# Notebook: a nanobody on the cysteine-rich face of a mycobacterial DUF6527 protein

The target was a DUF6527 family protein from Mycobacteriaceae, and the binder was a nanobody of 119 residues. Both are numbered sequentially along the chains shown, so the nanobody numbers follow no antibody scheme.

Target sequence: MAAEVLADLSAGYDRLVDHGEGIETAWYPDGSVGVRHTCDRGEKRGTIICAPRLVLDEPGGHTIVNREPVTISPSVGCFDCGLHGFIQNGRWEPC

Starting nanobody: QVKLEESGGGLVQAGRSLRLSCAASEHISSLNAMGWFRQAPGKERESVAVIFISDDRTSYADSVKGRFTISRDNAKKTLYLQMNSLKPEDTAVYYCAAKSGSRSGFKSWGQGTQVTVSS

Computed backbone of the complex, before any changes:
Amino acid sequence: MAAEVLADLSAGYDRLVDHGEGIETAWYPDGSVGVRHTCDRGEKRGTIICAPRLVLDEPGGHTIVNREPVTISPSVGCFDCGLHGFIQNGRWEPC
Amino acid sequence: QVKLEESGGGLVQAGRSLRLSCAASEHISSLNAMGWFRQAPGKERESVAVIFISDDRTSYADSVKGRFTISRDNAKKTLYLQMNSLKPEDTAVYYCAAKSGSRSGFKSWGQGTQVTVSS
Repeated sequence: MAAEVLADLSAGYDRLVDHGEGIETAWYPDGSVGVRHTCDRGEKRGTIICAPRLVLDEPGGHTIVNREPVTISPSVGCFDCGLHGFIQNGRWEPC
Repeated sequence: QVKLEESGGGLVQAGRSLRLSCAASEHISSLNAMGWFRQAPGKERESVAVIFISDDRTSYADSVKGRFTISRDNAKKTLYLQMNSLKPEDTAVYYCAAKSGSRSGFKSWGQGTQVTVSS
């Protein structure tokens, strides 16, 4: 079978941390963090690699509780593909 | 696979409100997430609002934050999108979609309902 090359919209990070199940955090020089994953947007829009950036330390956003092992509160996700879960003690916990 | 049917679209003047409904063939509590997507002519379909069923967290496109509200009524098996302060830029076909498992994508889609906002 031929391998597909997925468009990757997560470029620019200087650090990746693997949390299992294909879920990573991508850490960017400007201090932002994204949840890097294979984003299955359905048949019409296709599959890409994306890293939606978290809105940090604002109402309705997220807090980096610990950088090592990574813990982020509350749950994170991607509203394009419906990814949803927790990053707790460095591990991905889907919900 | 859950079946979804949108309703409530139409022609409205800018500044007015509209509420979309999406009837589901299964209990919403059995799903992982539901959402509203839209596609304007000549543009890619985009996510508008999503609700994650396990914790009721919601996410909105920046362009609609503060104006649109996603909600659900489990007894009626219905998802809603309340659209206030409508702008011509909100003109699109609006789709309801559902995701049944934590590791699947949005695989169930309605046929869409047209929303047209006149200035």

The site posed a mixed chemical problem. Target strand residues V76, G77, C78, G82, L83 and H84 lay beside loop residues F79, D80 and C81, with P94 and C95 at the chain's end. Much of this surface was apolar, but E21, D40 and D80 added negative charge, and S75 and H84 could hydrogen bond. A binder had to cover the greasy parts while still satisfying the polar ones.

In the starting model, the nanobody used all three binding loops (CDR1 to CDR3) and some framework. N32 in CDR1 hydrogen bonded to the backbone of target C95. Framework S47 met target F79 and D80, and K99 in CDR3 reached the backbone of target G82. Each round mutated the best design so far, called the template.

The structures are models, and every rise or fall in affinity is a structure prediction model's judgment of the interface, not a laboratory measurement.

## Round 1: V50I

V50 sat in CDR2, where its small apolar side chain packed against target F79. The mutation to I kept the apolar character and added one carbon.

The variant was a poorer predicted binder, so the template stayed as it was. The model did not place I50 reliably, and its contacts could not be read. A likely reason is that the extra bulk fitted poorly beside F79.

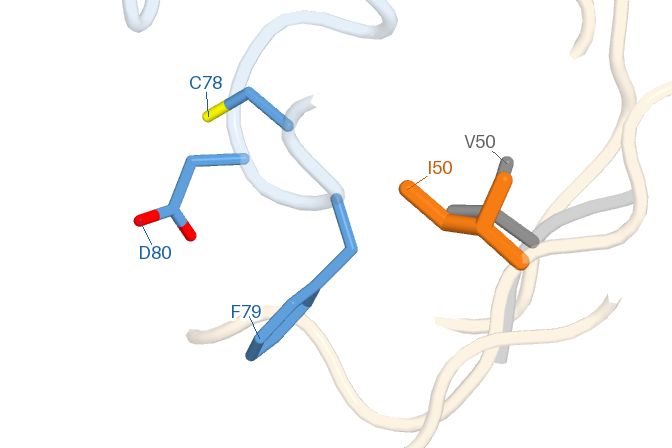
Close-up of V50I, with the old side chain in gray, the new one in orange, and target residues C78, F79 and D80 in blue. Only one of the repeated predictions is pictured each time, with dashes for its possible hydrogen bonds; the description keeps to bonds found in a majority of the models.

## Round 2: R103V

R103, in CDR3, formed a salt bridge with target E21. V is apolar and uncharged, so the mutation removed the positive partner from this pair.

Predicted affinity fell sharply, and the template was kept. No dependable placement emerged for V103. The loss of charge opposite E21 probably contributed, since V cannot form a salt bridge.

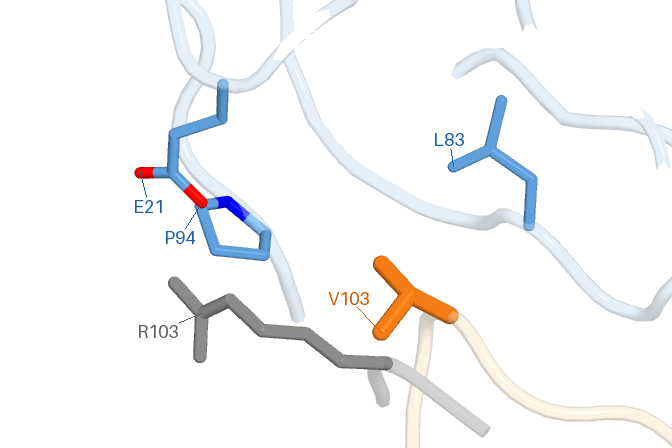
Close-up of R103V, with target residues E21, L83 and P94.

## Round 3: D55S

D55, in CDR2, hydrogen bonded to target S75 and H84. S can also hydrogen bond, but it is shorter and has no charge.

The mutation was expected to reduce affinity by a wide margin, and D55 remained in the template. The model gave no trustworthy position for S55. Perhaps the smaller, neutral side chain could not replace the acid between these two polar target residues.

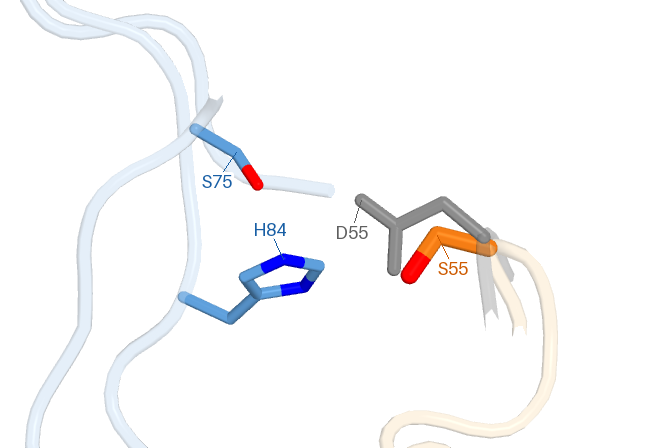
Close-up of D55S, the variant laid onto the earlier design's pose, with target residues S75 and H84.

## Round 4: S54L + S59I

Two CDR2 residues changed together. S54 made only slight contact with target H84 and C95, while S59 packed against target F79. Both mutations exchanged a small polar side chain for a larger apolar one.

Predicted binding was improved, and the double mutant became the new template. L54 now packed on target C95, and I59 covered both G77 and F79. Elsewhere, the binder's F52 gained contact with target L83, and its S102 with target C95. Greater apolar coverage is a plausible reason, but this round alone could not divide the credit between the two mutations.

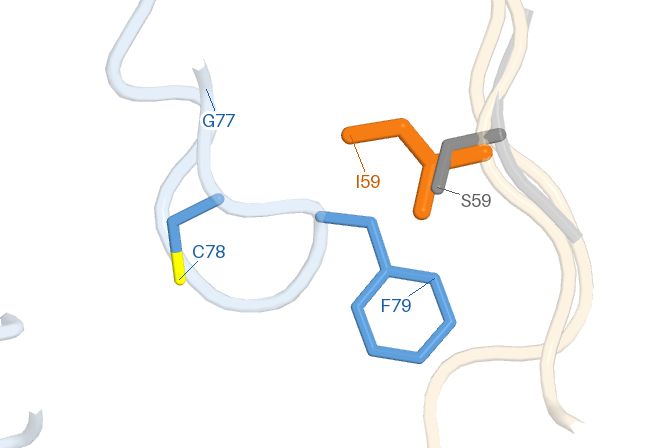
Close-up of S59I from the double mutant, with target residues G77, C78 and F79.

## Round 5: L54S

This mutation returned CDR2 position 54 to S while leaving I59 in place. In the template, L54 packed on target C95.

The variant was a far poorer predicted binder, so L54 stayed. The contacts of S54 could not be assigned with confidence. With I59 present, the design appeared to depend on L54, probably because S offers much less apolar surface to C95.

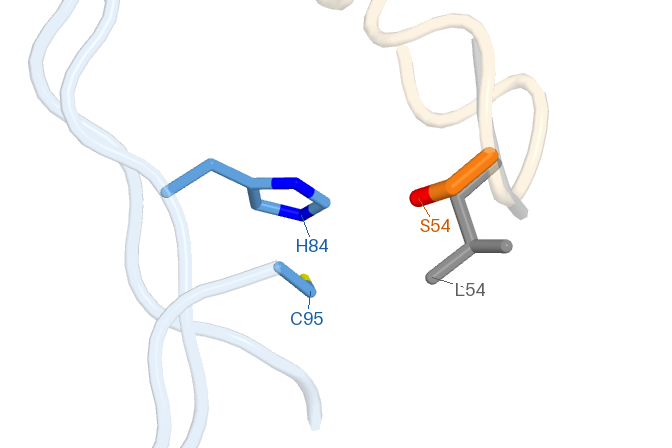
Close-up of L54S, with target residues H84 and C95.

## Round 6: R57G

R57, in CDR2, packed on target P74 and S75, and its side chain hydrogen bonded to the backbone of S75. G has no side chain beyond a hydrogen, so the mutation removed all of that reach.

Predicted affinity dropped steeply, and the template did not change. The model was unsure how the G57 variant sat. The simplest inference is that the position needed a side chain to cover the target.

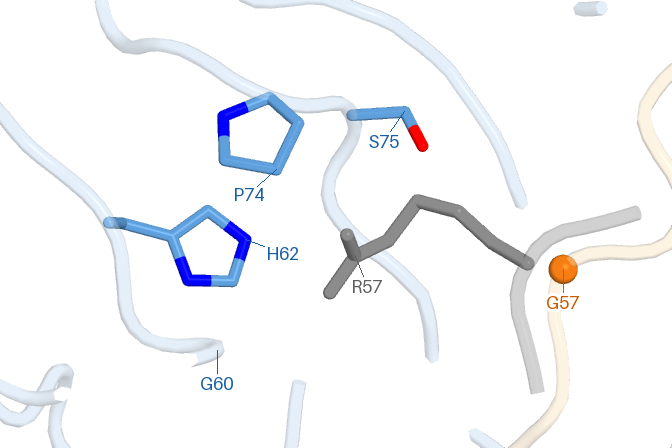
Close-up of R57G, with target residues G60, H62, P74 and S75.

## Round 7: V50I + F106N

The CDR2 mutation V50I returned, now joined by a change in CDR3. V50 packed on target F79, and F106 packed on target C81 and G82. N is polar and lacks the aromatic ring of F.

Together the mutations were expected to reduce affinity strongly, and neither was carried forward. Neither new side chain had a reliable placement. Losing the apolar ring at 106 may have hurt, but V50I had already lowered the prediction by itself in the starting design, so the blame could not be divided.

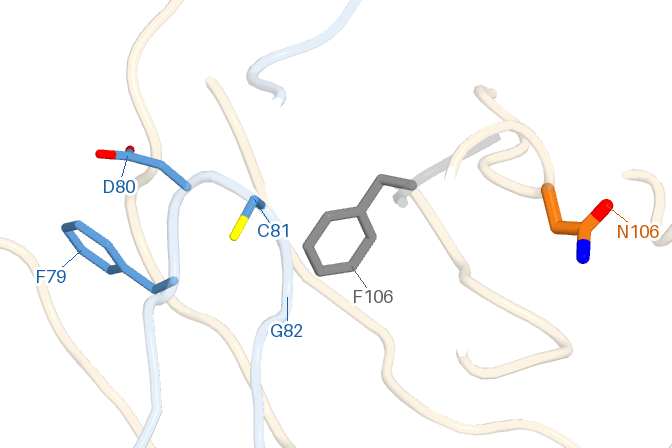
Close-up of F106N, the variant laid onto the earlier design's pose, with target residues F79, D80, C81 and G82.

## Round 8: L54Q

L54, in CDR2, was tested again through its contact with target C95. Q is close to L in size but ends in a polar amide.

The result was a much poorer predicted binder, and L54 was retained. No settled contacts could be read for Q54. Because Q is not a small side chain, polarity looks like the likelier problem here, a reading that also fits the loss with S.

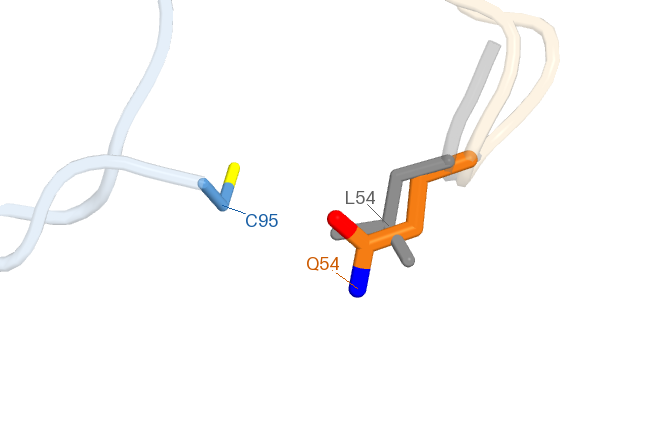
Close-up of L54Q, with target residue C95.

## Round 9: F52S

F52, in CDR2, packed on target G82, L83 and H84. S is small and polar, so the mutation removed a large aromatic surface.

Predicted binding was greatly reduced, and the template kept F52. The model offered no firm position for S52. The loss of apolar bulk over this strand is the probable cause.

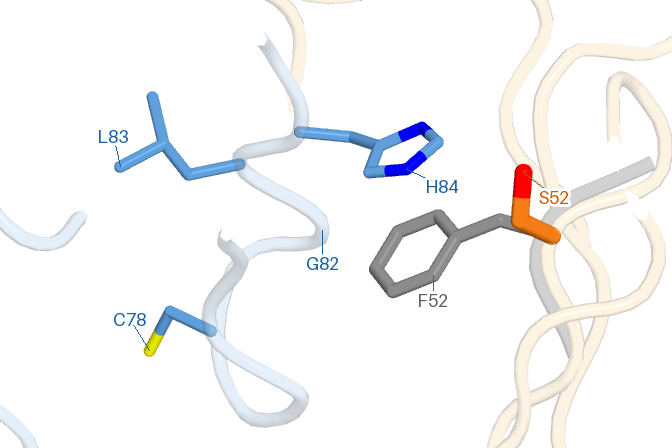
Close-up of F52S, the variant laid onto the earlier design's pose, with target residues C78, G82, L83 and H84.

## Round 10: S102G

S102, in CDR3, packed on target C95. The mutation to G deleted its short side chain.

Predicted affinity again fell by a large amount, and S102 stayed. Here the model did show what was missing: G102 held no lasting contact with the target. The backbone hydrogen bond from the binder's R45 to the target's R45 was also lost, as was the packing of I59 on target G77. Without a side chain, position 102 probably had too little surface to hold C95.

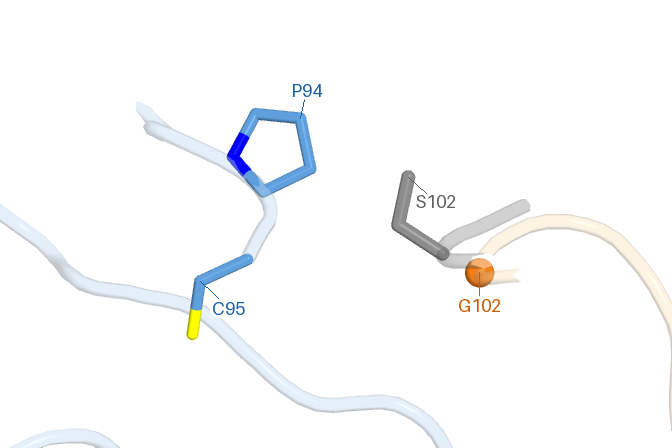
Close-up of S102G, with target residues P94 and C95.

## Round 11: F106L

F106, in CDR3, packed on target C81 and G82. Unlike N, tried earlier with V50I, L is apolar. It lacks only the aromatic character and some of the size of F.

The variant was a far poorer predicted binder, leaving F106 in the template. L106 could not be placed with confidence. Apolar character alone was evidently not enough in the model, and the aromatic ring may be what this spot needs.

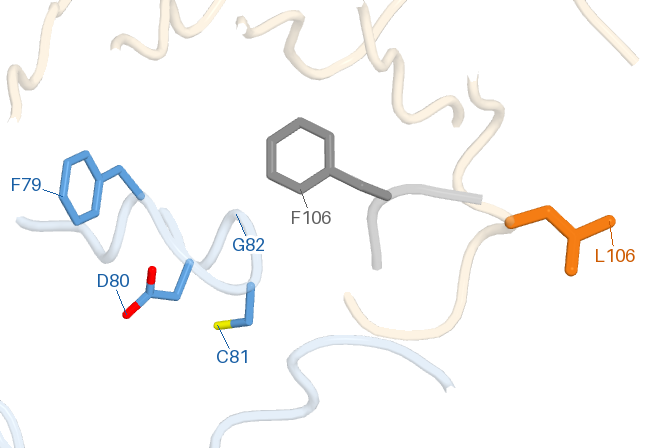
Close-up of F106L, the variant laid onto the earlier design's pose, with target residues F79, D80, C81 and G82.

## Round 12: F52Y + R103K

Both mutations were conservative. In CDR2, F52 packed on target G82, L83 and H84, and Y would keep the ring while adding a hydroxyl. In CDR3, R103 paired with target E21 and packed on P94, and K would keep the positive charge.

The pair was nevertheless expected to reduce affinity severely, so the template was unchanged. Neither replacement had a dependable pose. Ring and charge were both preserved in kind, so the contacts do not explain the fall, and neither mutation can be singled out.

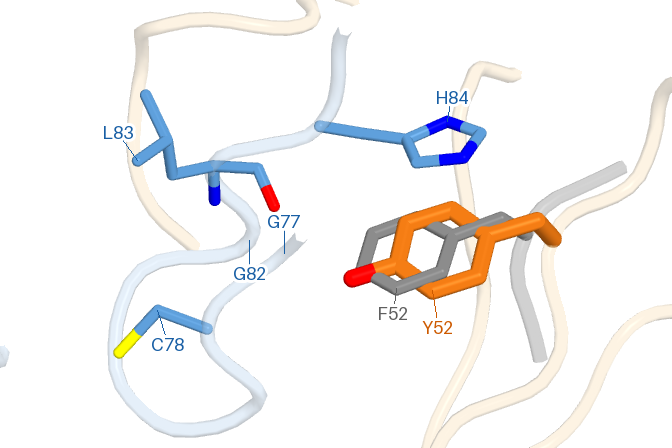
Close-up of F52Y, the variant laid onto the earlier design's pose, with target residues G77, C78, G82, L83 and H84.

## Round 13: N32S + F52Q

N32, in CDR1, used its side chain to hydrogen bond to the backbone of target C95. F52, in CDR2, packed on target G82, L83 and H84. The mutations put a shorter polar residue at 32 and a polar, nonaromatic one at 52.

Predicted affinity collapsed, and both original residues were kept. Neither new side chain could be located reliably. Replacing F52 with a polar residue probably mattered, as it seemed to with S, but the separate effect of N32S remained unknown.

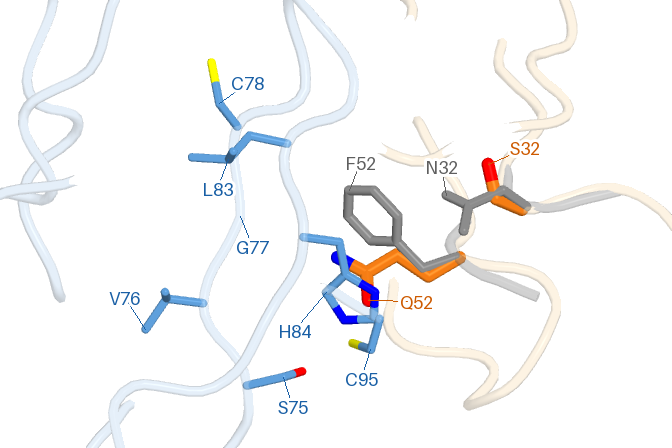
Close-up of F52Q and N32S, the variant laid onto the earlier design's pose, with target residues S75, V76, G77, C78, L83, H84 and C95.

## Round 14: R103Y

R103, in CDR3, still formed its salt bridge with target E21 and packed on P94. Y could offer a large aromatic surface, but not a positive charge.

Predicted binding was much reduced, and R103 held its place. The model did not settle on a pose for Y103. As with V, the missing charge opposite E21 is a reasonable explanation, and the size of Y did not make up for it.

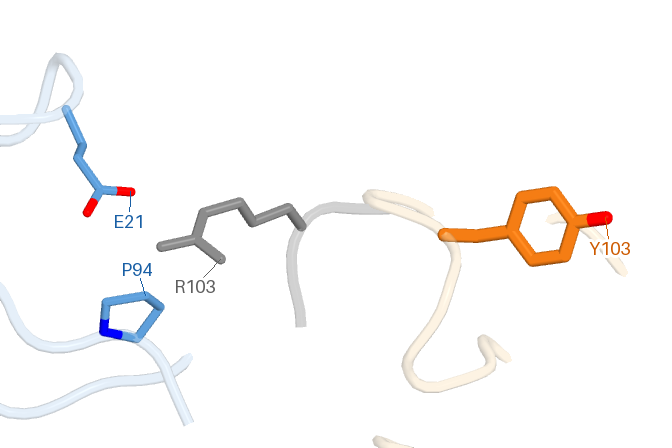
Close-up of R103Y, the variant laid onto the earlier design's pose, with target residues E21 and P94.

## Round 15: S102V

S102, in CDR3, packed on target C95. V is larger and fully apolar, the opposite direction from the earlier change to G.

The mutation was expected to enhance affinity, and S102V entered the template. V102 packed on both P94 and C95 of the target. The added apolar surface probably suited this end of the chain.

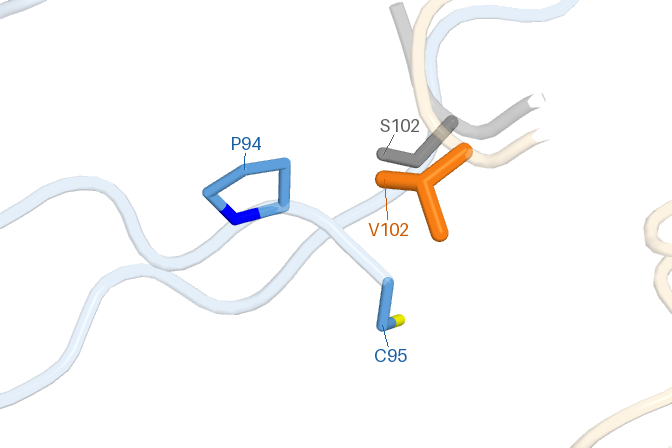
Close-up of S102V, with target residues P94 and C95.

## Round 16: R57L

In the current template, R57 of CDR2 packed on target P74, and its side chain hydrogen bonded to the backbone of G60. L would give up the charge and the hydrogen bond but keep a sizable apolar side chain.

The variant was a better predicted binder and became the template. L57 packed on target V76 instead. An apolar pairing with V76 may have outweighed the lost polar contact. Unlike G, L still had a side chain with which to cover the target.

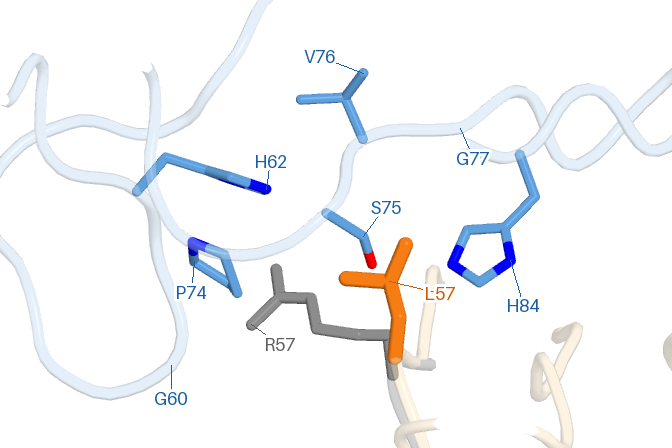
Close-up of R57L, with target residues G60, H62, P74, S75, V76, G77 and H84.

## Round 17: F52T

F52, in CDR2, packed on target G82, L83 and H84. T is much smaller, has a hydroxyl and lacks the ring.

Predicted affinity fell heavily, and the template kept F52. The binder also adopted a different pose, in which T52 packed on target L6 and R45. Too little apolar bulk at 52 may have weakened the original arrangement, in line with the loss seen with S.

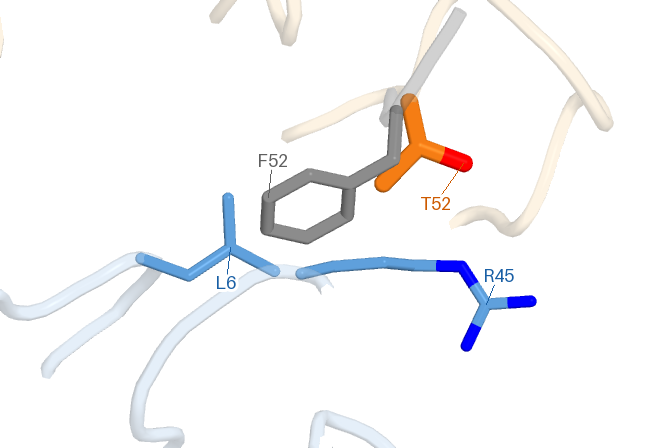
Close-up of F52T, the old binder laid onto the new pose, with target residues L6 and R45.

## The design after the last round

The best design was the template from round 16, carrying S54L, R57L, S59I and S102V. It was a far better predicted binder than the starting nanobody, with a confidently modelled interface. Whether it binds in reality is unknown.

Final nanobody: QVKLEESGGGLVQAGRSLRLSCAASEHISSLNAMGWFRQAPGKERESVAVIFILDDLTIYADSVKGRFTISRDNAKKTLYLQMNSLKPEDTAVYYCAAKSGVRSGFKSWGQGTQVTVSS

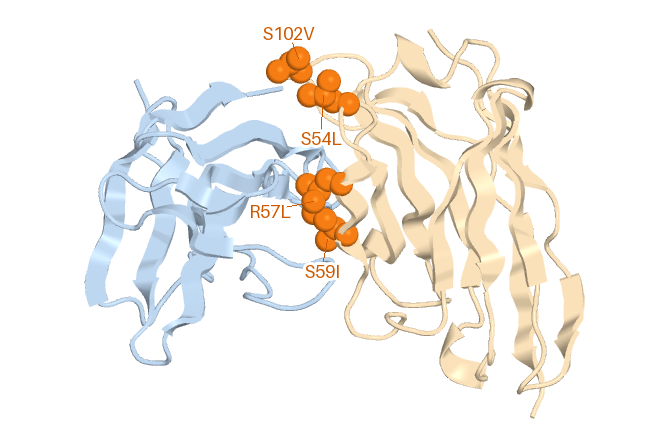
The whole final complex, with the target in pale blue, the binder in pale orange, and the side chains that differ from the start as orange spheres.

## What this target wants from a binder

The predictions favor apolar side chains in CDR2 and at the tip of CDR3, held in place by a few polar anchors. At 54, L is favored against C95, while S and Q are best avoided. At 57, L beside V76 is preferred to R, and G is disfavored. I59 came in with L54 and was never tested alone, so its own value is open. At 102, V beside P94 and C95 is favored over S, and G is a poor choice.

Two aromatic positions look demanding. F52 covers G82, L83 and H84, and S and T each lowered the prediction. Y and Q also failed, but only alongside other mutations. F106 covers C81 and G82, and even L was a poor substitute.

The polar anchors matter too. R103 is favored opposite E21, since uncharged V and Y both failed, while K remains unresolved because it was tried only with F52Y. D55 is preferred over S near S75 and H84. V50 is favored over the bulkier I beside F79. N32 is worth keeping for its modelled bond to C95, although its importance was never isolated.